Designing a nanobody against a Pseudomonas antitoxin Xre-like helix-turn-helix domain-containing protein

Target sequence: MATLATVRPARDLSKEQGVTGLRAALNILDKWQASSEQACRILRISRSTYTRARQRDPAWSVGLDTDQLQRISMVLNIHAALRLLFDNPDNVYGFPAMANHNAFFNGRAPLEIMAQGDMISLYETYRRIDALRGAQW

Starting nanobody, numbered sequentially along the chain: EVQLVESGGGLVQPGGSLRLSCTASGMISDAIEWGWYRQAPGNQRELAATITFTGDADYADSVKGRFTISRDKNTVYLQMNSLKPEDTAVYYCHLFEFMRGGIVADYWGQGTQVTVSS

Backbone model:
Amino acid sequence: MATLATVRPARDLSKEQGVTGLRAALNILDKWQASSEQACRILRISRSTYTRARQRDPAWSVGLDTDQLQRISMVLNIHAALRLLFDNPDNVYGFPAMANHNAFFNGRAPLEIMAQGDMISLYETYRRIDALRGAQW
Amino acid sequence: EVQLVESGGGLVQPGGSLRLSCTASGMISDAIEWGWYRQAPGNQRELAATITFTGDADYADSVKGRFTISRDKNTVYLQMNSLKPEDTAVYYCHLFEFMRGGIVADYWGQGTQVTVSS
């Protein structure tokens, strides 16, 4: 069966689709036990945006810039990589909060690195987790 | 490659019920929203129901109270009760996901026919 697929930059999302992505990312961050401060740093959103998104008011929307949409994408991509790496949900949601002794993490939890707030830290966390999938022979 | 497999369509009498399902395979990322759209002959494709990653469902006014969307992992369902002749259409499964590198993808199934007629 032929499935029709189209691909586009995240910046072309409607405000509603962007907010749906934001809420998905915040849901994941909650399950990773990120504090509100950590979540706001990871996604580069204001405390007001954090609070309003979590109220899940269907009438509320917000415009997200390209950087914020890429951060949302990284959170979703990290989550998907963890789901492929681990069969057990306890590991999918526990791994980012646990101290990790891999050289890159150096005893810090992946979530702590992500919460430094710069895109490089978030991207490198994604890269290291994604690489674990490729090495799992 | 992502593939959507739709099932559950068919012919049913007015007042009857059908349950559509759509299973996505080949995904390596998270879908953030699933939907069922429908297209009757001579009309444009229209939204019937959506459900988000977090479980928030939304419905077109014409089906609210009669249709229920749900999902279980990579399968989305549409329970259609109290079917009417005006529900006759091709029903299309849709999903929307974030991909690596800040790209998003929309996927559409080929559709399944629902016919409500006595």

All structures and binding outcomes here come from computation rather than experiment.

1. The first variant made the binder mutations Glu33→Asn in CDR1 and Gly102→Met in CDR3. Glu33 had grazed target Thr20, and Gly102 had formed a backbone hydrogen bond with target Ala10. Applied to this binder, the pair was predicted to be highly detrimental to binding and was dropped. No reliable complex emerged. Methionine may have crowded a spot suited to glycine, though Asn33 could also have been responsible.

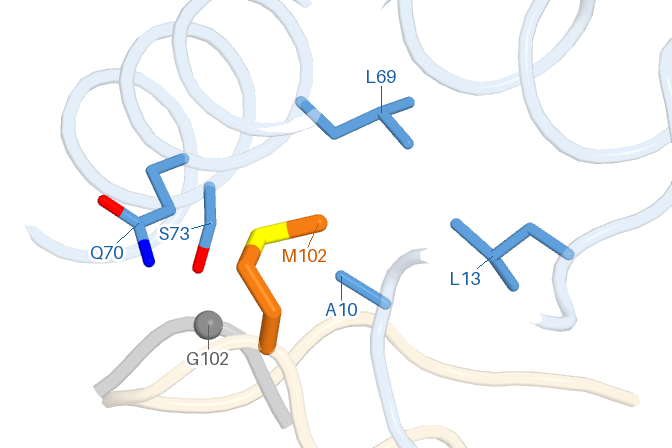
Gly102→Met near target Ala10, Leu13 and Gln70, with the old side chain gray, the new one orange and target residues blue. Throughout, dashed lines are the polar contacts of just the one model drawn; the description keeps to bonds found in a majority of the models.

2. Leu was placed at 99 and Tyr at 103, both in CDR3 (Met99→Leu, Ile103→Tyr). The backbone of Met99 had hydrogen-bonded to target Ser73, and Ile103 had rested on target Val7. According to the prediction, the mutations made the binder better at holding the target, and both were kept. Leu99 retained the bond and reached Val7, while Tyr103 covered target Val7, Arg8 and Pro9. Broader packing on this strand may have helped, through either residue.

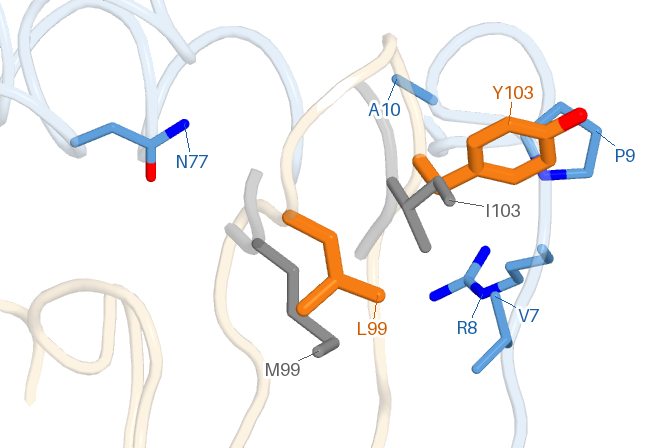
Ile103→Tyr and Met99→Leu beside target Val7, Arg8 and Pro9.

3. Ser29→Thr in CDR1 accompanied Arg100→Pro in CDR3. Ser29 had brushed target Leu76, Asn77 and Ala80. Arg100 had hydrogen-bonded to target Tyr126 and formed a salt bridge with Asp130, close to the target's positive Arg133. The model suggested that the pair left affinity higher than before, and both were carried forward. Thr29 packed against target Ala80, and Pro100 against Asn77. Relief of charge repulsion or a stiffer loop may have outweighed the lost salt bridge.

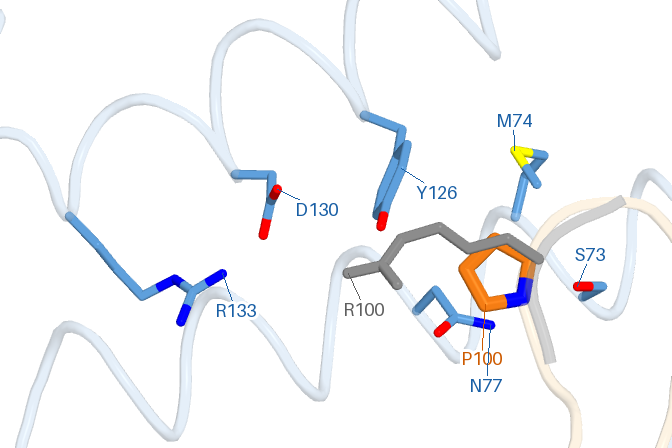
Arg100→Pro near target Asn77, Tyr126, Asp130 and Arg133.

4. Leu99→Tyr and Tyr107→Arg altered CDR3. Leu99 had contacted target Val7 and Ser73, and Tyr107 had lain on target Thr3 and Ala5. The predicted result was a far worse binder, which was discarded. Both new residues kept those partners, and a bond from binder Thr54 to target Arg56 disappeared. The contacts did little to explain so large a fall.

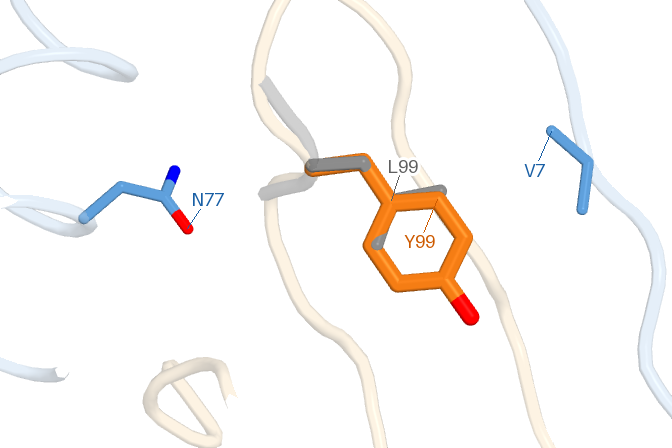
Leu99→Tyr with target Val7 and Asn77.

5. Leu99→Ser was paired with Val104→Asp, also in CDR3. Leu99 had touched target Val7 and Ser73. Val104 had paired its backbone with target Arg8 and packed against Arg8, Ala10 and Leu13. These mutations were predicted to be severely detrimental to binding and were rejected. The variant could not be placed confidently on the target. Polar groups probably suited these greasy contacts poorly, since burying a charge such as aspartate's is costly.

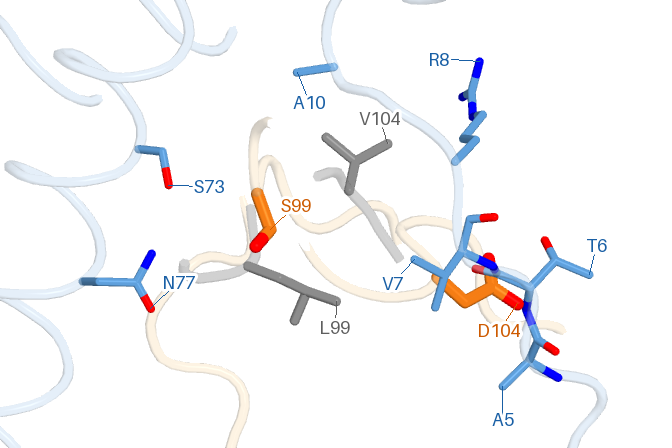
Val104→Asp and Leu99→Ser, overlaid on the earlier design's pose, near target Val7, Arg8, Ala10 and Ser73.

6. Asp30→Gly and Ile32→Val shortened two CDR1 residues. Asp30 had made a hydrogen bond to target His79 and a salt bridge to Arg83, while Ile32 had leaned on target Thr20 and Leu76. According to the prediction, the binder now held the target better, so this became the best design so far. The Gly30 backbone bonded to target Asn77, Val32 met Thr20 and Gly21, and binder Phe53 gained packing on target Arg83. Smaller residues perhaps let the loop settle more comfortably against the helices.

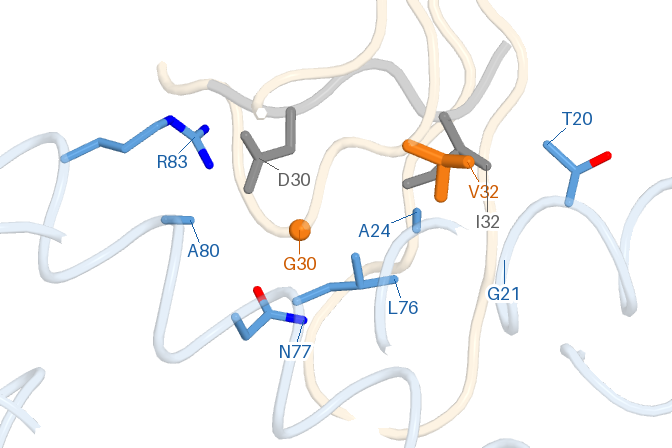
Ile32→Val and Asp30→Gly near target Thr20, Gly21, Asn77 and Arg83.

7. Phe53→Val in CDR2 came with Phe98→Leu in CDR3. Phe53 had packed on target Arg83, and Phe98 on target Leu13, Leu69, Ile72, Ser73 and Leu76. The model suggested lower affinity than before, and neither mutation was kept. Val53 made only glancing contacts, and Leu98 no longer reached Leu13 or Leu69. The smaller side chains probably left hydrophobic space unfilled.

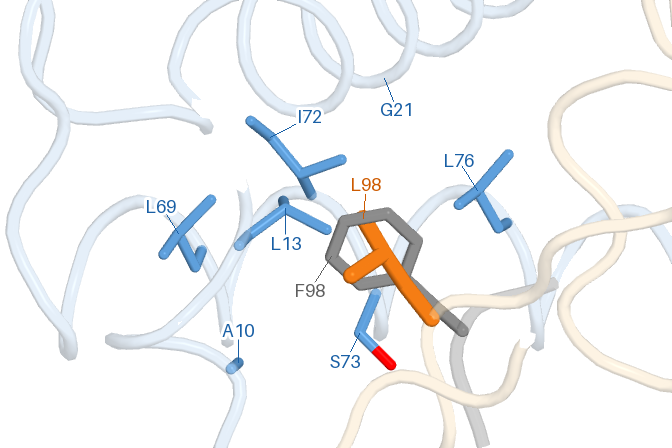
Phe98→Leu among target Leu13, Leu69, Ile72 and Leu76.

8. Phe96→Ile and Pro100→Ala changed CDR3, where Phe96 had covered target Leu13 and Gln17, and Pro100 had sat against target Asn77. The prediction was a much worse binder, and it was set aside. Both replacements merely skimmed the target, and binder Thr29 and Gly30 lost their backbone bonds to it. Reduced packing at either site could have been the cause.

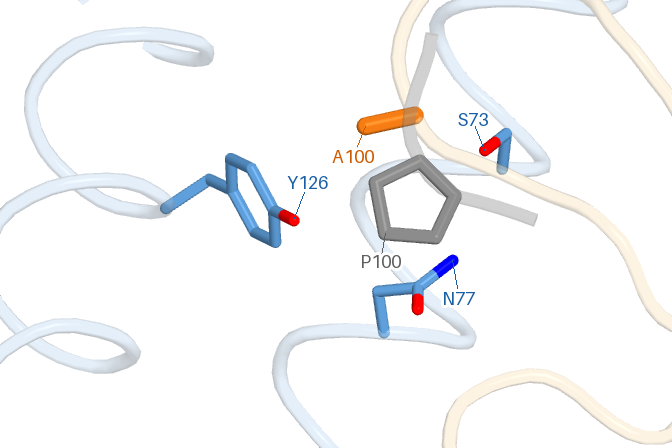
Pro100→Ala near target Ser73, Asn77 and Tyr126.

9. Tyr103→Asp and Tyr107→Gln removed two CDR3 rings, which had lain on target Val7 to Pro9 and on target Thr3 and Ala5, respectively. The pair was predicted to be roughly neutral for binding and was not adopted. Asp103 still met Val7 and Arg8, whereas Gln107 made little contact. Neither ring seemed essential, perhaps because neighboring backbone bonds secured this strand.

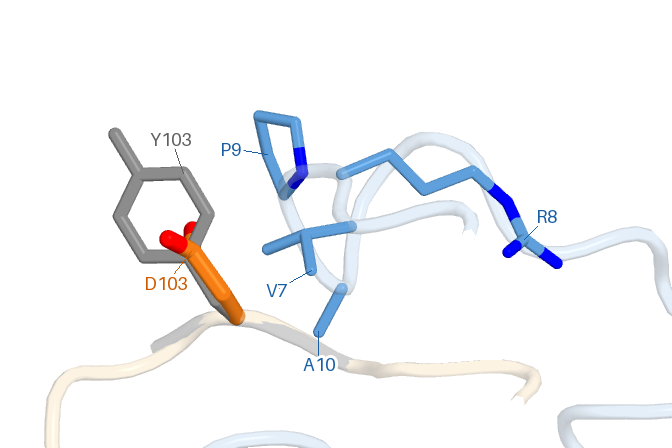
Tyr103→Asp beside target Val7, Arg8 and Pro9.

10. Phe53→Ile and Tyr103→Leu replaced the rings resting on target Arg83 and on target Val7 to Pro9. According to the prediction, the binder became far worse at holding the target, and the variant was dropped. Ile53 lost Arg83, Leu103 packed only on Val7, and several CDR1 contacts vanished. Since position 103 had tolerated aspartate, suspicion fell on losing Phe53, whose flat ring could lie along the arginine.

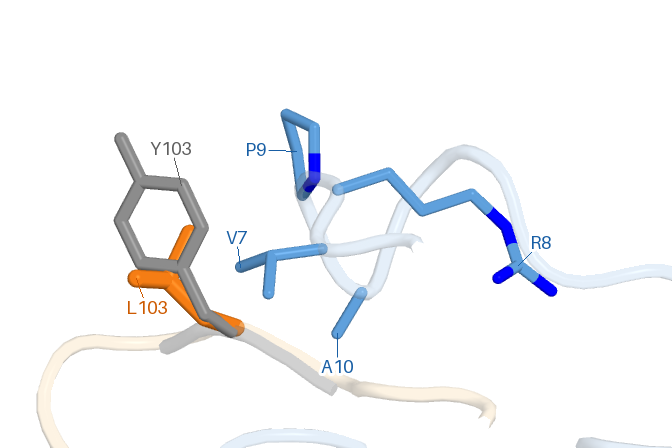
Tyr103→Leu next to target Val7, Arg8 and Pro9.

11. Asp56→Phe in CDR2 joined Gly101→Asp in CDR3. Asp56 had hydrogen-bonded to target Asn27, and Gly101 had grazed target Gln70. The model put affinity much lower than before, and both were discarded. Phe56 packed on target Arg56 but could not supply the hydrogen bond, while Asp101 remained marginal. The missing bond or lost glycine flexibility may have been to blame.

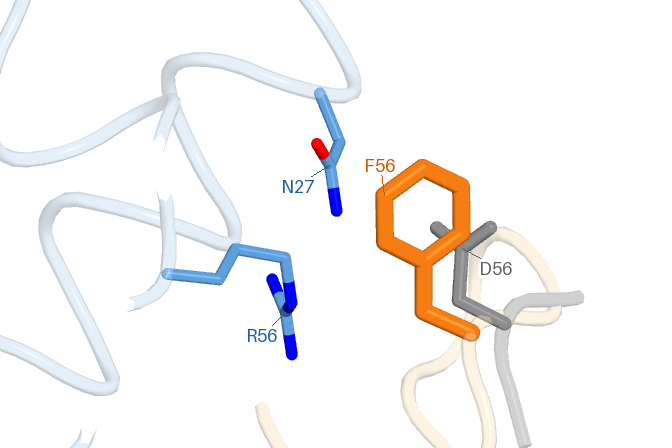
Asp56→Phe with target Asn27 and Arg56.

12. Phe53→Ile was combined with Gly102→Ala. Phe53 had rested on target Arg83, and Gly102 had paired its backbone with target Ala10. The computed outcome was a far worse binder, which was not retained. Ala102 preserved the bond and added packing on target Gln70, but Ile53 again lost Arg83, and the same CDR1 contacts disappeared. The repetition implicated Ile53 without clearing Ala102.

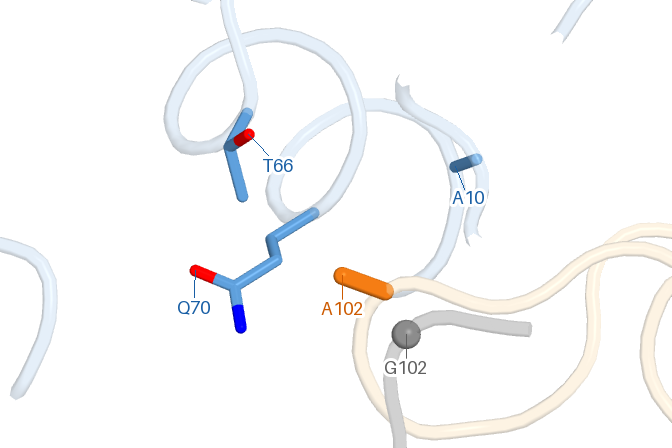
Gly102→Ala near target Ala10, Thr66 and Gln70.

13. Thr29→Ser was made with Tyr103→Leu. The Thr29 backbone had bonded to target Arg83, and Tyr103 had spanned target Val7 to Pro9. Together they were predicted to be about neutral for binding, leaving the best design so far in place. Ser29 made only faint contacts, and Leu103 packed on Val7 alone. This tolerance strengthened the inference that Phe53→Ile had caused the fall in variant 10.

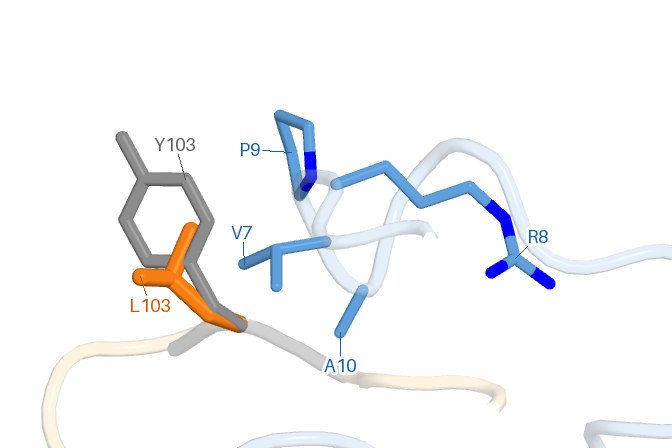
Tyr103→Leu alongside target Val7, Arg8 and Pro9.

14. Phe96→Trp accompanied Leu99→Ile. Phe96 had packed on target Leu13 and Gln17, and the Leu99 backbone had bonded to target Ser73. According to the prediction, the pair weakened the binder's hold, and it was rejected. Trp96 gained no new partners, while Ile99 touched target Val7 but lost the Ser73 bond. Tryptophan's bulk or isoleucine's branching near the backbone may have disturbed the loop.

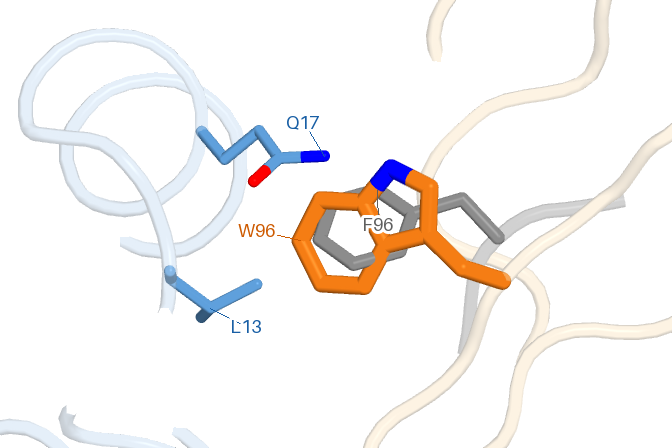
Phe96→Trp against target Leu13 and Gln17.

15. Phe98→Leu was paired with Asp106→Glu in CDR3. Phe98 had sat among the target's Leu13, Leu69, Ile72 and Leu76. Asp106 had made a backbone bond with target Thr6, a salt bridge with Arg8 and a hydrogen bond with Gln17. The model suggested that affinity fell, and neither was kept. Glu106 preserved all these interactions, but Leu98 lost Leu13, Leu69 and Ile72. As in variant 7, leucine appeared too small for the pocket.

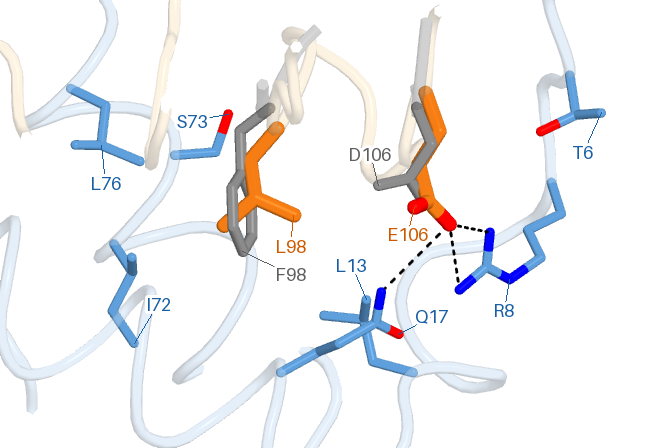
Phe98→Leu and Asp106→Glu near target Arg8, Leu13, Gln17, Ile72 and Leu76.

16. Ile28→Val in CDR1 came with Phe96→Asn. Ile28 had only brushed target Ala80 and Arg83, whereas Phe96 had covered target Leu13 and Gln17. The prediction was a much worse binder, and it was discarded. Val28 stayed peripheral, and Asn96 found no stable contact. Losing the hydrophobic cover over Leu13 was the likelier cause.

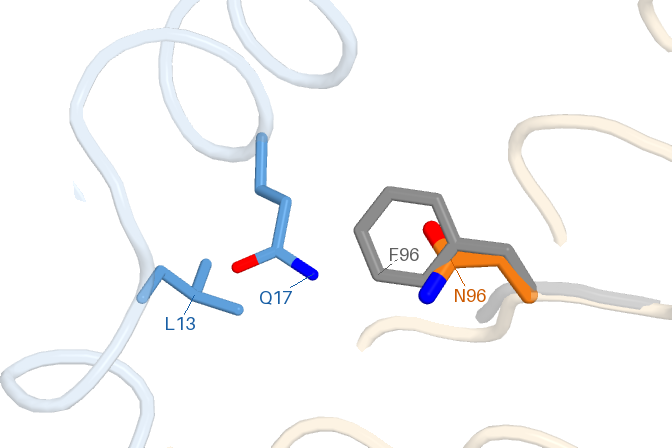
Phe96→Asn near target Leu13 and Gln17.

The best design overall was variant 6, predicted to bind far better than the start. It carried Ser29→Thr, Asp30→Gly, Ile32→Val, Met99→Leu, Arg100→Pro and Ile103→Tyr.

Final sequence: EVQLVESGGGLVQPGGSLRLSCTASGMITGAVEWGWYRQAPGNQRELAATITFTGDADYADSVKGRFTISRDKNTVYLQMNSLKPEDTAVYYCHLFEFLPGGYVADYWGQGTQVTVSS

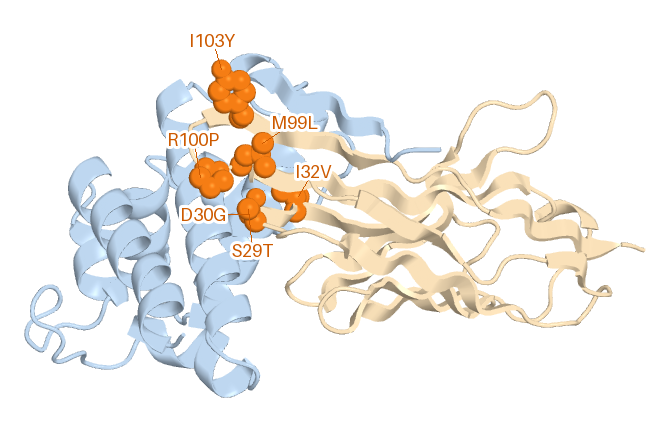
The final complex, with the target pale blue, the binder pale orange and side chains that differ from the start as orange spheres.

Because mutations came in pairs, advice on single positions remains inference. The predictions favored a binder whose backbone pairs with the target's N-terminal segment through Gly102, Val104, Asp106 and Trp108, with a hydrophobic side chain at 104 and an acid at 106 facing target Arg8. They favored phenylalanine at three binder positions: 98 in the target's leucine-rich pocket, 96 over target Leu13 and Gln17, and 53 against target Arg83. Small residues at 30 and 32, Leu99 and Pro100 suited the target's helices, while 29 and 103 tolerated some change, as did 107 with glutamine. The predictions argued against replacing those phenylalanines or Leu99, enlarging Gly101 or Gly102, placing a charge at 104, or trading Asp56 for a hydrophobic ring.